Antibody variants against the THUMP domain of a tRNA sulfurtransferase

The target is the THUMP domain of a probable tRNA sulfurtransferase from Lactobacillus delbrueckii subsp. bulgaricus.

Target sequence: EPVNDRLKVVFGIQTYSPVIKTEKSLEAIEKTALELMQATYKAGMTFKVNTRRSDHKFIYDTNQLNQMVADYLYNHMEGLQAEMKHPDMVLLLEIRQDGAYISNQL

The site centres on a helix carrying Tyr72, Tyr74, Asn75 and His76, and the following loop from Met77 to Glu83. The binder is an antibody Fv with a heavy chain (HC) and a light chain (LC). Numbering runs sequentially along each chain, not by an antibody scheme.

Starting design: VH: QVQLVQSGAEVKKPGASVKVSCKASGYNVTRYNIHWVRQAPGQGLEWMGYIYPGDGVTKYAQNFQDRVTMTRDTSISTAYMELSRLRSDDTAVYYCARFDILFDGANTLSYWGQGTTVTVSS VL: DIVMSQSPSSLSASVGDRVTITCKSSQSLSNSGNLNKALAWYQQKPGKSPKLLIYWASNRASGVPDRFSGSGSGTDFTLTISSLQPEDFATYYCQQILSDYTFGQGTKLEIK

The two are predicted to dock like this:
């Protein structure tokens, strides 16, 4: 599936937060999350994984996805640290009927 | 519970290679990085690199980049470190260690193998 | 690479003494906010594998006696043993876990 990018103009700071659609498998979600994080993350920044599911039949629940994706990122990215209240970056996972949608924001 | 058991001592000549194994048990080997650290006699700890056994992705310390290869065989829960073109100053104890993840609380090297002595001599 | 410098290289102390070992990094290991500092401390006894003592600069690992404490931020970190025991004879290493995972050169603690 081709990546659907949407250009966003944010007042004062130009930030591009592409939303990437991928297959609804843990492997595809983890690989896509890593690619997106590597493109934007810098060592020492804090992050949080936030999952929303509109497909309630998906095999993994919100907590499982948050934990498994965060663990995968920890093992592939240096200096990664979690922060639940005031993270520098939020990785958004949205599990829909037609796919998994992944984005991040600073 | 968590155990890392390494292969036995090796004696090698300069120019040879050595491959040290690290067998993991008590956890899912595919989900945790394995780091390799060495210690020459009377010296400090020196980080060599890591591998993620789930997909084989590696990172090597700059000083070892051209000589080290880290691999794994997940079917037997084993990680490997191979060092080529050995020199006498590669004589050291080589350790494997598991890097803890966020939900284990430590985010450091909490579990270490027993070490493998490699001696490089003429 | 982040360079880690420990001091002293060695020291001798008596049982019951308070001992402080320092570790300095060439770059900050702290981040803003609630972030834990990317530094660990290890104890290594002769002929043994290293043992984790302190993670995130100040958190004791499971089973580590409360006489061990860690502190610091930015580039300056300390390991403190509040009342030295005979079993604390060892070499102590700091390690940064921000990038490249480099170790300090070690501090050898001898107990008189």
């Amino acid at each position: 599936e081709p990546v659907n990018d949407r250009l966003k103009v944010v007042f004062g700071i130009q930030t591009y937060s592409p939303v990437i659609k991928t297959e609804k498998s843990l492997e595809a979600i983890e690989k896509t999350a890593l690619e997106l994080m590597q493109a934007t993350y810098k060592a020492g920044m804090t992050f949080k994984v936030n999952t929303r599911r509109s497909d309630h039949k998906f095999i993994y629940d919100t907590n499982q996805l948050n934990q498994m994706v965060a663990d995968y990122l920890y093992n592939h990215m240096e200096g990664l640290q979690a922060e639940m209240k005031h993270p520098d970056m939020v990785l958004l996972l949205e599990i829909r009927q037609d796919g998994a949608y992944i984005s991040n924001q600073l | 519970q968590v155990q890392l058991v390494q292969s036995g001592a090796e004696v090698k000549k300069p120019g040879a290679s050595v491959k040290v194994s690290c067998k993991a048990s008590g956890y899912n080997v595919t989900r945790y990085n394995i780091h390799w650290v060495r210690q020459a006699p009377g010296q400090g700890l020196e980080w060599m690199g890591y591998i993620y056994p789930g997909d084989g992705v590696t990172k090597y310390a700059q000083n070892f980049q051209d000589r080290v290869t880290m691999t794994r065989d997940t079917s037997i829960s084993t990680a490997y470190m191979e060092l080529s073109r050995l020199r006498s100053d590669d004589t050291a104890v080589y350790y494997c260690a598991r890097f803890d993840i966020l939900f284990d609380g430590a985010n450091t090297l909490s579990y270490w193998g027993q070490g493998t002595t490699v001696t490089v001599s003429s | 690479d982040i360079v880690m410098s420990q001091s002293p290289s060695s020291l001798s102390a008596s049982v019951g003494d308070r001992v402080t070992i320092t570790c300095k990094s060439s770059q900050s290991l702290s981040n803003s906010g609630n972030l834990n500092k990317a530094l660990a401390w290890y104890q290594q006894k002769p002929g043994k594998s290293p043992k984790l003592l302190i993670y995130w600069a100040s958190n004791r690992a499971s089973g580590v006696p409360d006489r061990f404490s860690g502190s610091g931020s930015g580039t300056d970190f300390t390991l403190t043993i509040s009342s030295l025991q005979p079993e604390d004879f060892a070499t102590y290493y700091c390690q940064q876990i921000l990038s490249d995972y480099t170790f300090g050169q070690g501090t050898k603690l001898e107990i008189k």

Every structure and every effect on binding described here comes from computation, not experiment.

1. Would HC F103D strengthen the binder's grip on the target? No, it weakens the predicted grip. HC Phe103, in CDR-H3, rests against target Gln67 and Asp71. The variant cannot be placed reliably, but aspartate probably gives up that packing and brings a negative charge close to Asp71.

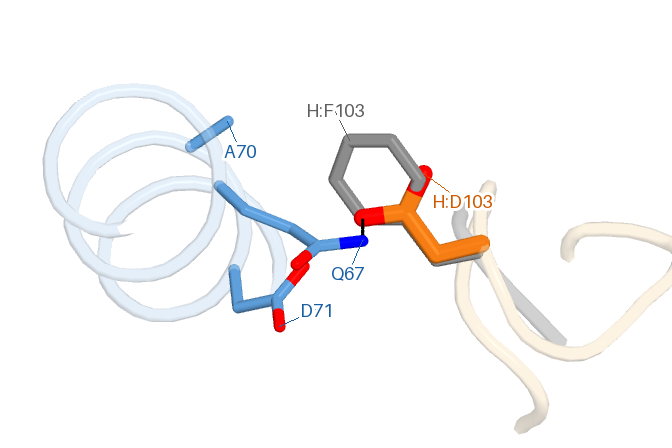
HC F103D beside target Gln67, Ala70 and Asp71, with the old side chain gray, the new one orange and the target's residues blue. In every panel, a dashed line is a polar contact in that particular model; a bond that most other predictions lack is treated as absent in the text.

2. Tighter or looser binding after HC D55L? Much looser, by prediction. HC Asp55, in CDR-H2, hydrogen-bonds to target His76. A leucine side chain cannot make that bond, which may explain the loss, though its position is uncertain.

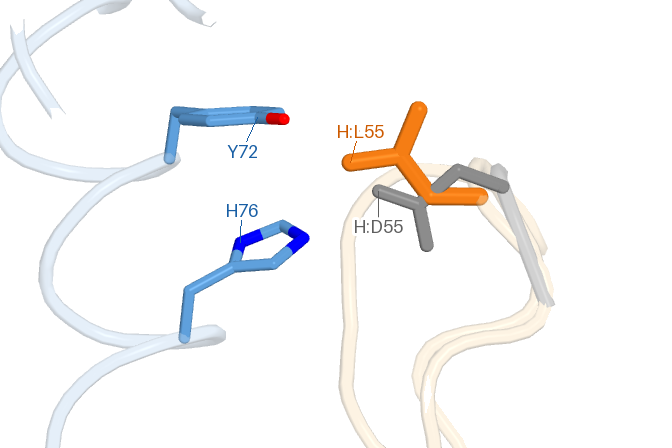
HC D55L, laid onto the earlier design's pose, with target Tyr72 and His76.

3. After LC L98Y, does the binder attach better than before? No, it is expected to attach less well. LC Leu98, in CDR-L3, lies against target Ala43 and shares a backbone hydrogen bond with target Gly79. No dependable structure emerges, but the larger ring may fit poorly between these target loops.

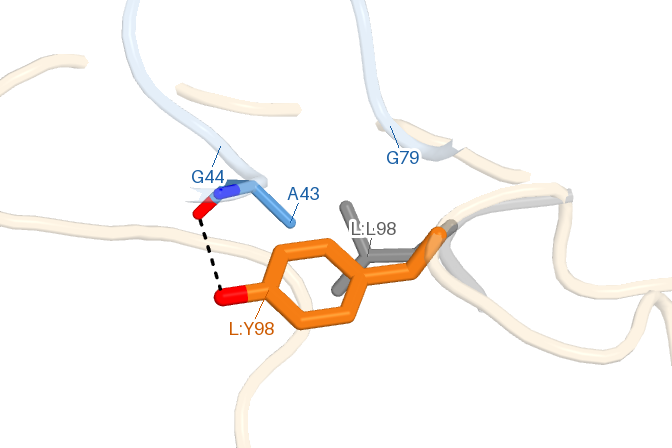
LC L98Y with target Ala43, Gly44 and Gly79.

4. Does HC Y52Q weaken or strengthen binding? It greatly weakens computed binding. The ring of HC Tyr52, in CDR-H2, lies across target Tyr72, Asn75 and His76. Glutamine presumably cannot cover the helix as broadly, although its contacts are unresolved.

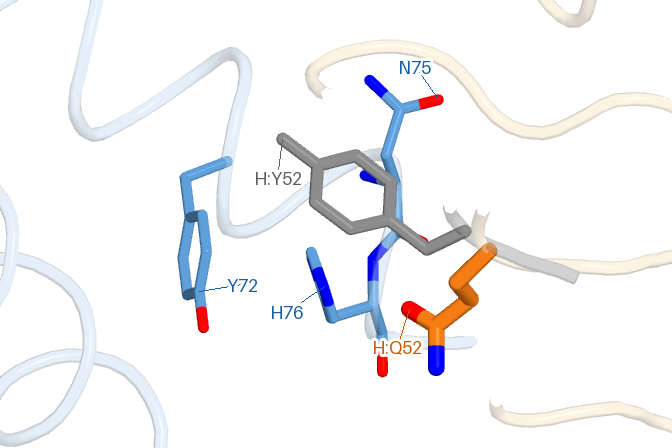
HC Y52Q with target Tyr72, Asn75 and His76.

5. Would HC D104G strengthen the grip? Yes, it strengthens predicted binding, and this becomes the best design so far. Neither residue at this CDR-H3 position touches the target steadily, so contacts do not explain the gain. Glycine may let the loop bend more easily, or shedding a negative charge may help.

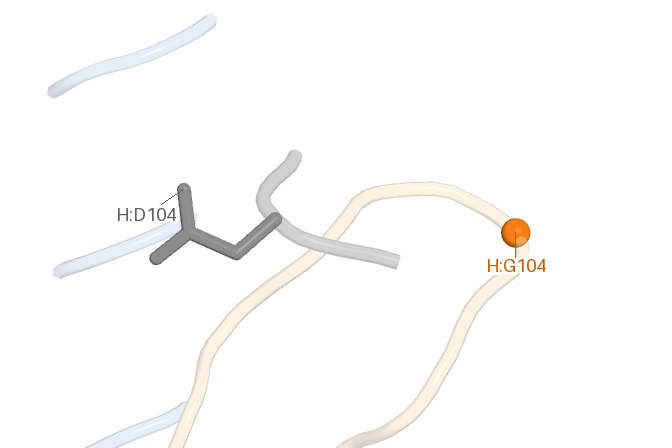
HC D104G, with the old binder laid onto the new pose and no target residue near enough to draw.

6. Tighter or looser after HC I101P with LC N31D, S99G and Y101D? Far looser in the model. Beforehand, HC Ile101 in CDR-H3 meets target Asp71, and LC Asn31 in CDR-L1 hydrogen-bonds to target Gln81. In CDR-L3, LC Tyr101 leans on target Glu78, which LC Ser99 grazes. Proline could distort its loop and an aspartate could repel Glu78, but the new arrangement is unclear and no single mutation can be blamed.

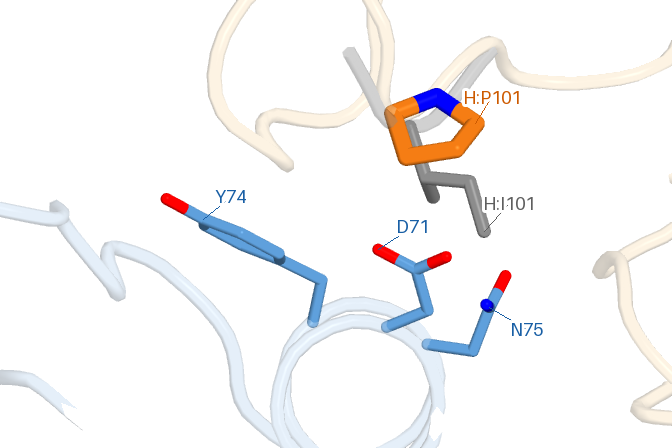
HC I101P, laid onto the earlier design's pose, with target Asp71, Tyr74 and Asn75.

7. With HC Y52H, does the binder attach better? No, it is predicted to attach less well. Histidine keeps a ring where tyrosine covers target Tyr72, Asn75 and His76, but a smaller, more polar one. Its placement is uncertain; together with step 4, the result suggests that this patch prefers a broad aromatic surface.

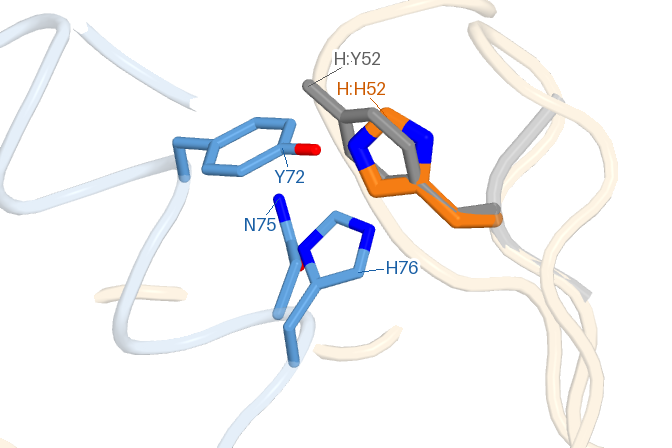
HC Y52H with target Tyr72, Asn75 and His76.

8. Do HC R31D, Y50S and N107V with LC S99N weaken or strengthen binding? They weaken it sharply, as computed. HC Arg31, in CDR-H1, forms a salt bridge with target Glu30 and hydrogen bonds with target Asn75 and the Met68 backbone. The other positions only brush the target: HC Tyr50 at Asn75 and Glu78, HC Asn107 at Tyr74 and Leu80, and LC Ser99 at Glu78. Charge reversal opposite Glu30 is a plausible cause, but it is not tested alone and the complex is not modelled reliably.

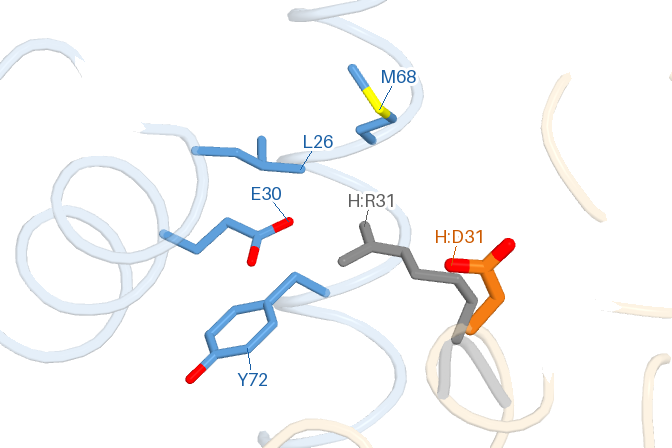
HC R31D, laid onto the earlier design's pose, with target Leu26, Glu30, Met68 and Tyr72.

9. Would LC Y101G strengthen the hold on the target? No, the predicted hold is much weaker. Glycine removes the ring that rests on target Glu78, and the variant has no clear binding position. The tyrosine probably supplies useful packing and may also steady CDR-L3.

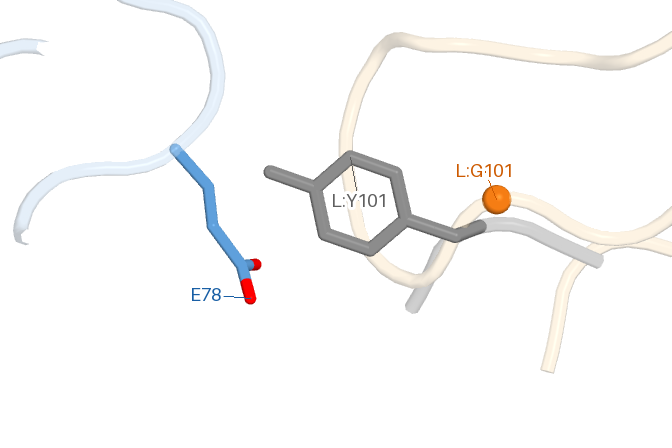
LC Y101G with target Glu78.

10. Tighter or looser after HC D55E, F99D and N107T with LC I97V? Much looser, the model predicts. HC Asp55 bonds to target His76, while the others make glancing contacts: HC Phe99 with target Tyr74 and Asn75, HC Asn107 with Tyr74 and Leu80, and LC Ile97 with Gly79. A longer acid may misalign the His76 bond, or a charge at HC 99 may be costly to bury. With no trustworthy structure, the cause stays open.

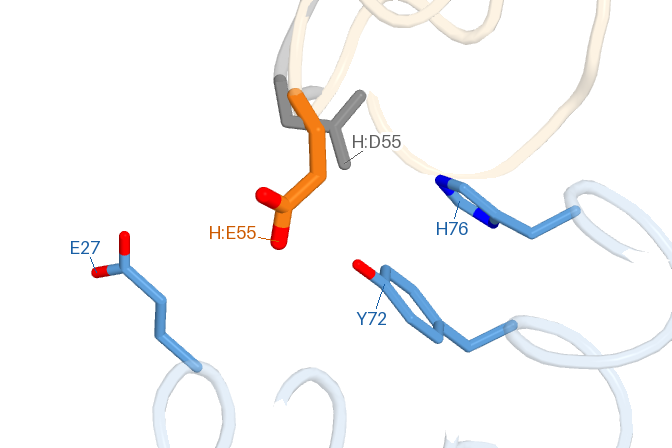
HC D55E, laid onto the earlier design's pose, with target Glu27, Tyr72 and His76.

11. After HC N107Q, does the binder attach better than before? Yes, far better by prediction, and the mutation joins HC D104G in the best design so far. In CDR-H3, HC Asn107 only skims target Tyr74 and Leu80. Glutamine, one methylene longer, settles against Tyr74 and hydrogen-bonds to the Leu80 backbone, so reach is the likely advantage. HC Phe99 also comes to rest on target Asn75, while HC Arg31 loses its bond to Asn75 and HC Ile101 leaves target Asp71.

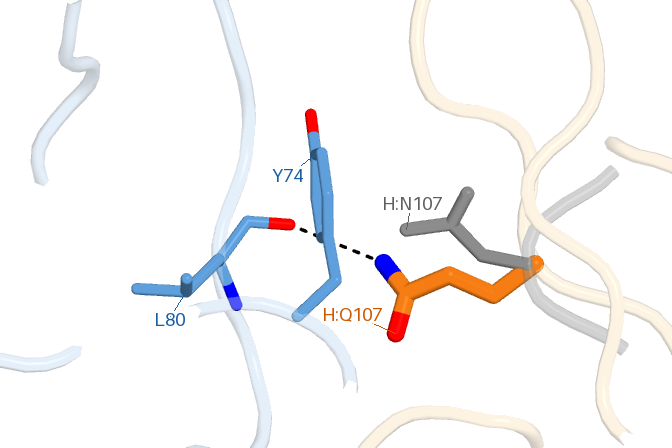
HC N107Q with target Tyr74 and Leu80.

12. Do HC Y52H, F99Q and Q107R with LC Y101R weaken or strengthen binding? They weaken modelled binding, despite new polar contacts. HC Arg107 bonds to the target backbone at Tyr74, Met77 and Leu80, HC Gln99 bonds to target Asn75, and LC Arg101 trades packing on target Glu78 for a salt bridge. However, HC His52 misses target Tyr72, HC Asn33 loses a bond to Asn75, and LC Asn31 loses its bond to target Gln81. The new bonds may not repay the lost aromatic packing, as steps 7 and 9 would suggest.

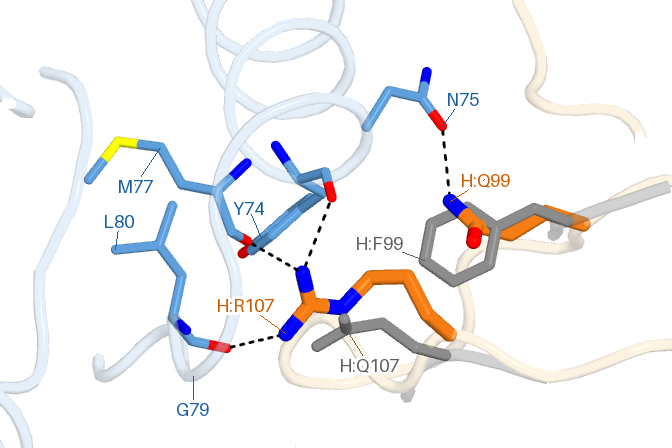
HC Q107R and F99Q with target Tyr74, Asn75, Met77, Gly79 and Leu80.

13. Would HC Y52K, D55S, I101F and G105R strengthen the grip? No, the computed grip is far weaker. CDR-H2 loses both its ring against the target helix and the aspartate that bonds to target His76. In CDR-H3, bulkier residues replace HC Ile101, now resting on target Tyr74, and HC Gly105, which just reaches it. Lost contacts and crowding could both contribute, but how this variant sits is uncertain.

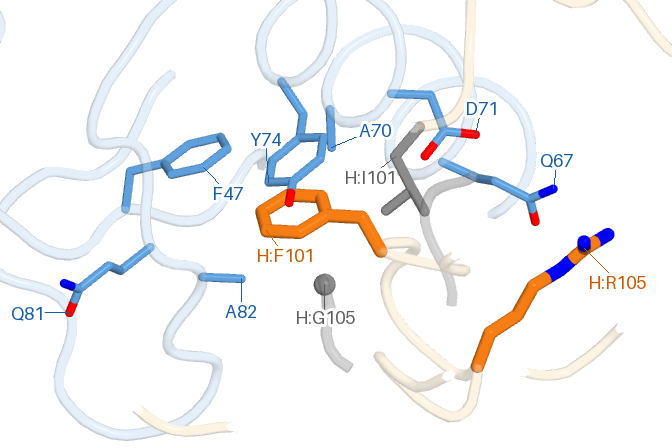
HC I101F and G105R with target Phe47, Gln67, Ala70, Asp71, Tyr74, Gln81 and Ala82.

14. Tighter or looser after HC F99Q alone? Neither, really: predicted binding holds steady, and the best design so far is unchanged. This CDR-H3 position swaps packing on target Asn75 for hydrogen bonds to Asn75 and the Tyr74 backbone. Elsewhere, HC Arg31, Tyr50 and Gly104 gain contacts with target Asn75, Glu78 and Ala82, respectively. HC Gln107 loses its bond to target Leu80, and LC Asn31 its bond to target Gln81, so gains and losses seem to cancel.

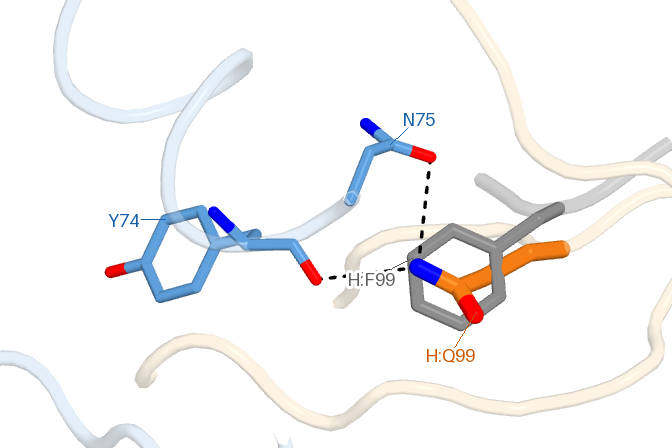
HC F99Q with target Tyr74 and Asn75.

15. With HC Y32H and F99Q plus LC L35N and D100S, does the binder attach better? Yes, it is predicted to attach better, and all four mutations are kept. In CDR-L3, LC Ser100 retains the backbone bond to target Glu78 without aspartate's repelling charge. HC Gln99 bonds to target Asn75, which HC 32 in CDR-H1 still only grazes, and LC 35 in CDR-L1 still has no steady contact. HC Tyr50 gains packing on Glu78, HC Gly104 bonds to target Ala82, and HC Gln107 exchanges packing on target Tyr74 for a bond to its backbone. HC Val57 and Lys59 lose packing on target His76 and Glu78. Since F99Q alone changes little, charge relief is a reasonable explanation, though no variant isolates it.

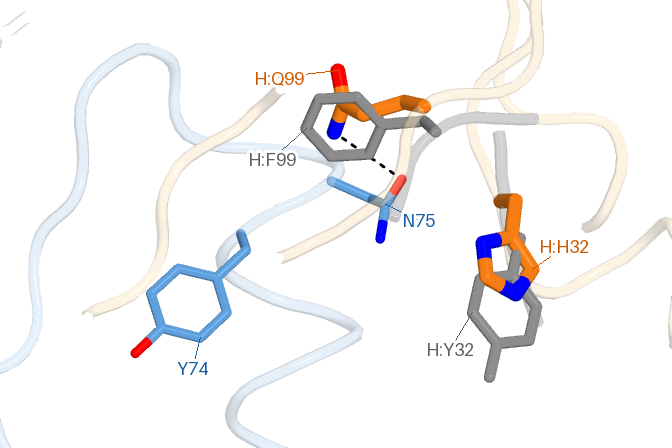
HC F99Q and Y32H with target Tyr74 and Asn75.

The best design overall comes from step 15 and is predicted to bind far better than the start. It carries HC Y32H, F99Q, D104G and N107Q, with LC L35N and D100S.

Final design: VH: QVQLVQSGAEVKKPGASVKVSCKASGYNVTRHNIHWVRQAPGQGLEWMGYIYPGDGVTKYAQNFQDRVTMTRDTSISTAYMELSRLRSDDTAVYYCARQDILFGGAQTLSYWGQGTTVTVSS VL: DIVMSQSPSSLSASVGDRVTITCKSSQSLSNSGNNNKALAWYQQKPGKSPKLLIYWASNRASGVPDRFSGSGSGTDFTLTISSLQPEDFATYYCQQILSSYTFGQGTKLEIK

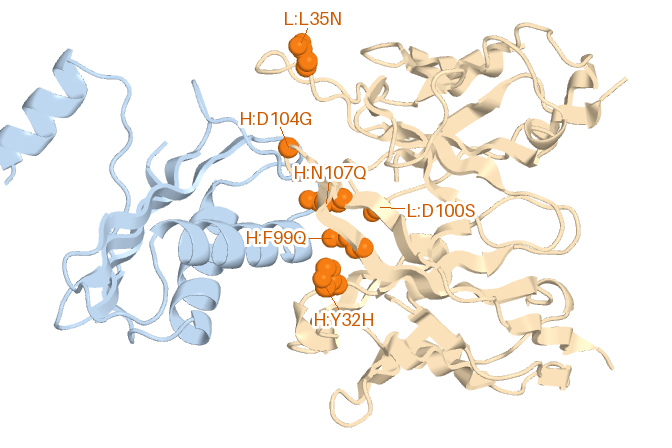
The final complex, with the target pale blue, the binder pale orange and side chains that differ from the start as orange spheres.

What does this target want from a binder? Along its helical surface, the predictions favor a broad aromatic ring at HC 52 and aspartate at HC 55 facing target His76. HC Arg31 pairs with target Glu30 and HC Asn33 bonds to target Asn75, though neither is varied alone. In CDR-H3, they favor glycine at HC 104 and glutamine at HC 107, whose amide reaches the target backbone at Tyr74, Met77, Gly79 and Leu80 in the final model. HC 99 accepts either phenylalanine or glutamine.

At the target's loops, the predictions favor leucine at LC 98 against Ala43 and tyrosine at LC 101 against Glu78, with HC Lys59 supplying the opposite charge and LC 100 probably best left neutral. They disfavor giving up the rings at HC 52 and LC 101, placing aspartate at HC 103 and, more tentatively, putting acids beside the target's own. Extra hydrogen bonds alone do not ensure better predicted binding, especially when they come at the expense of packing.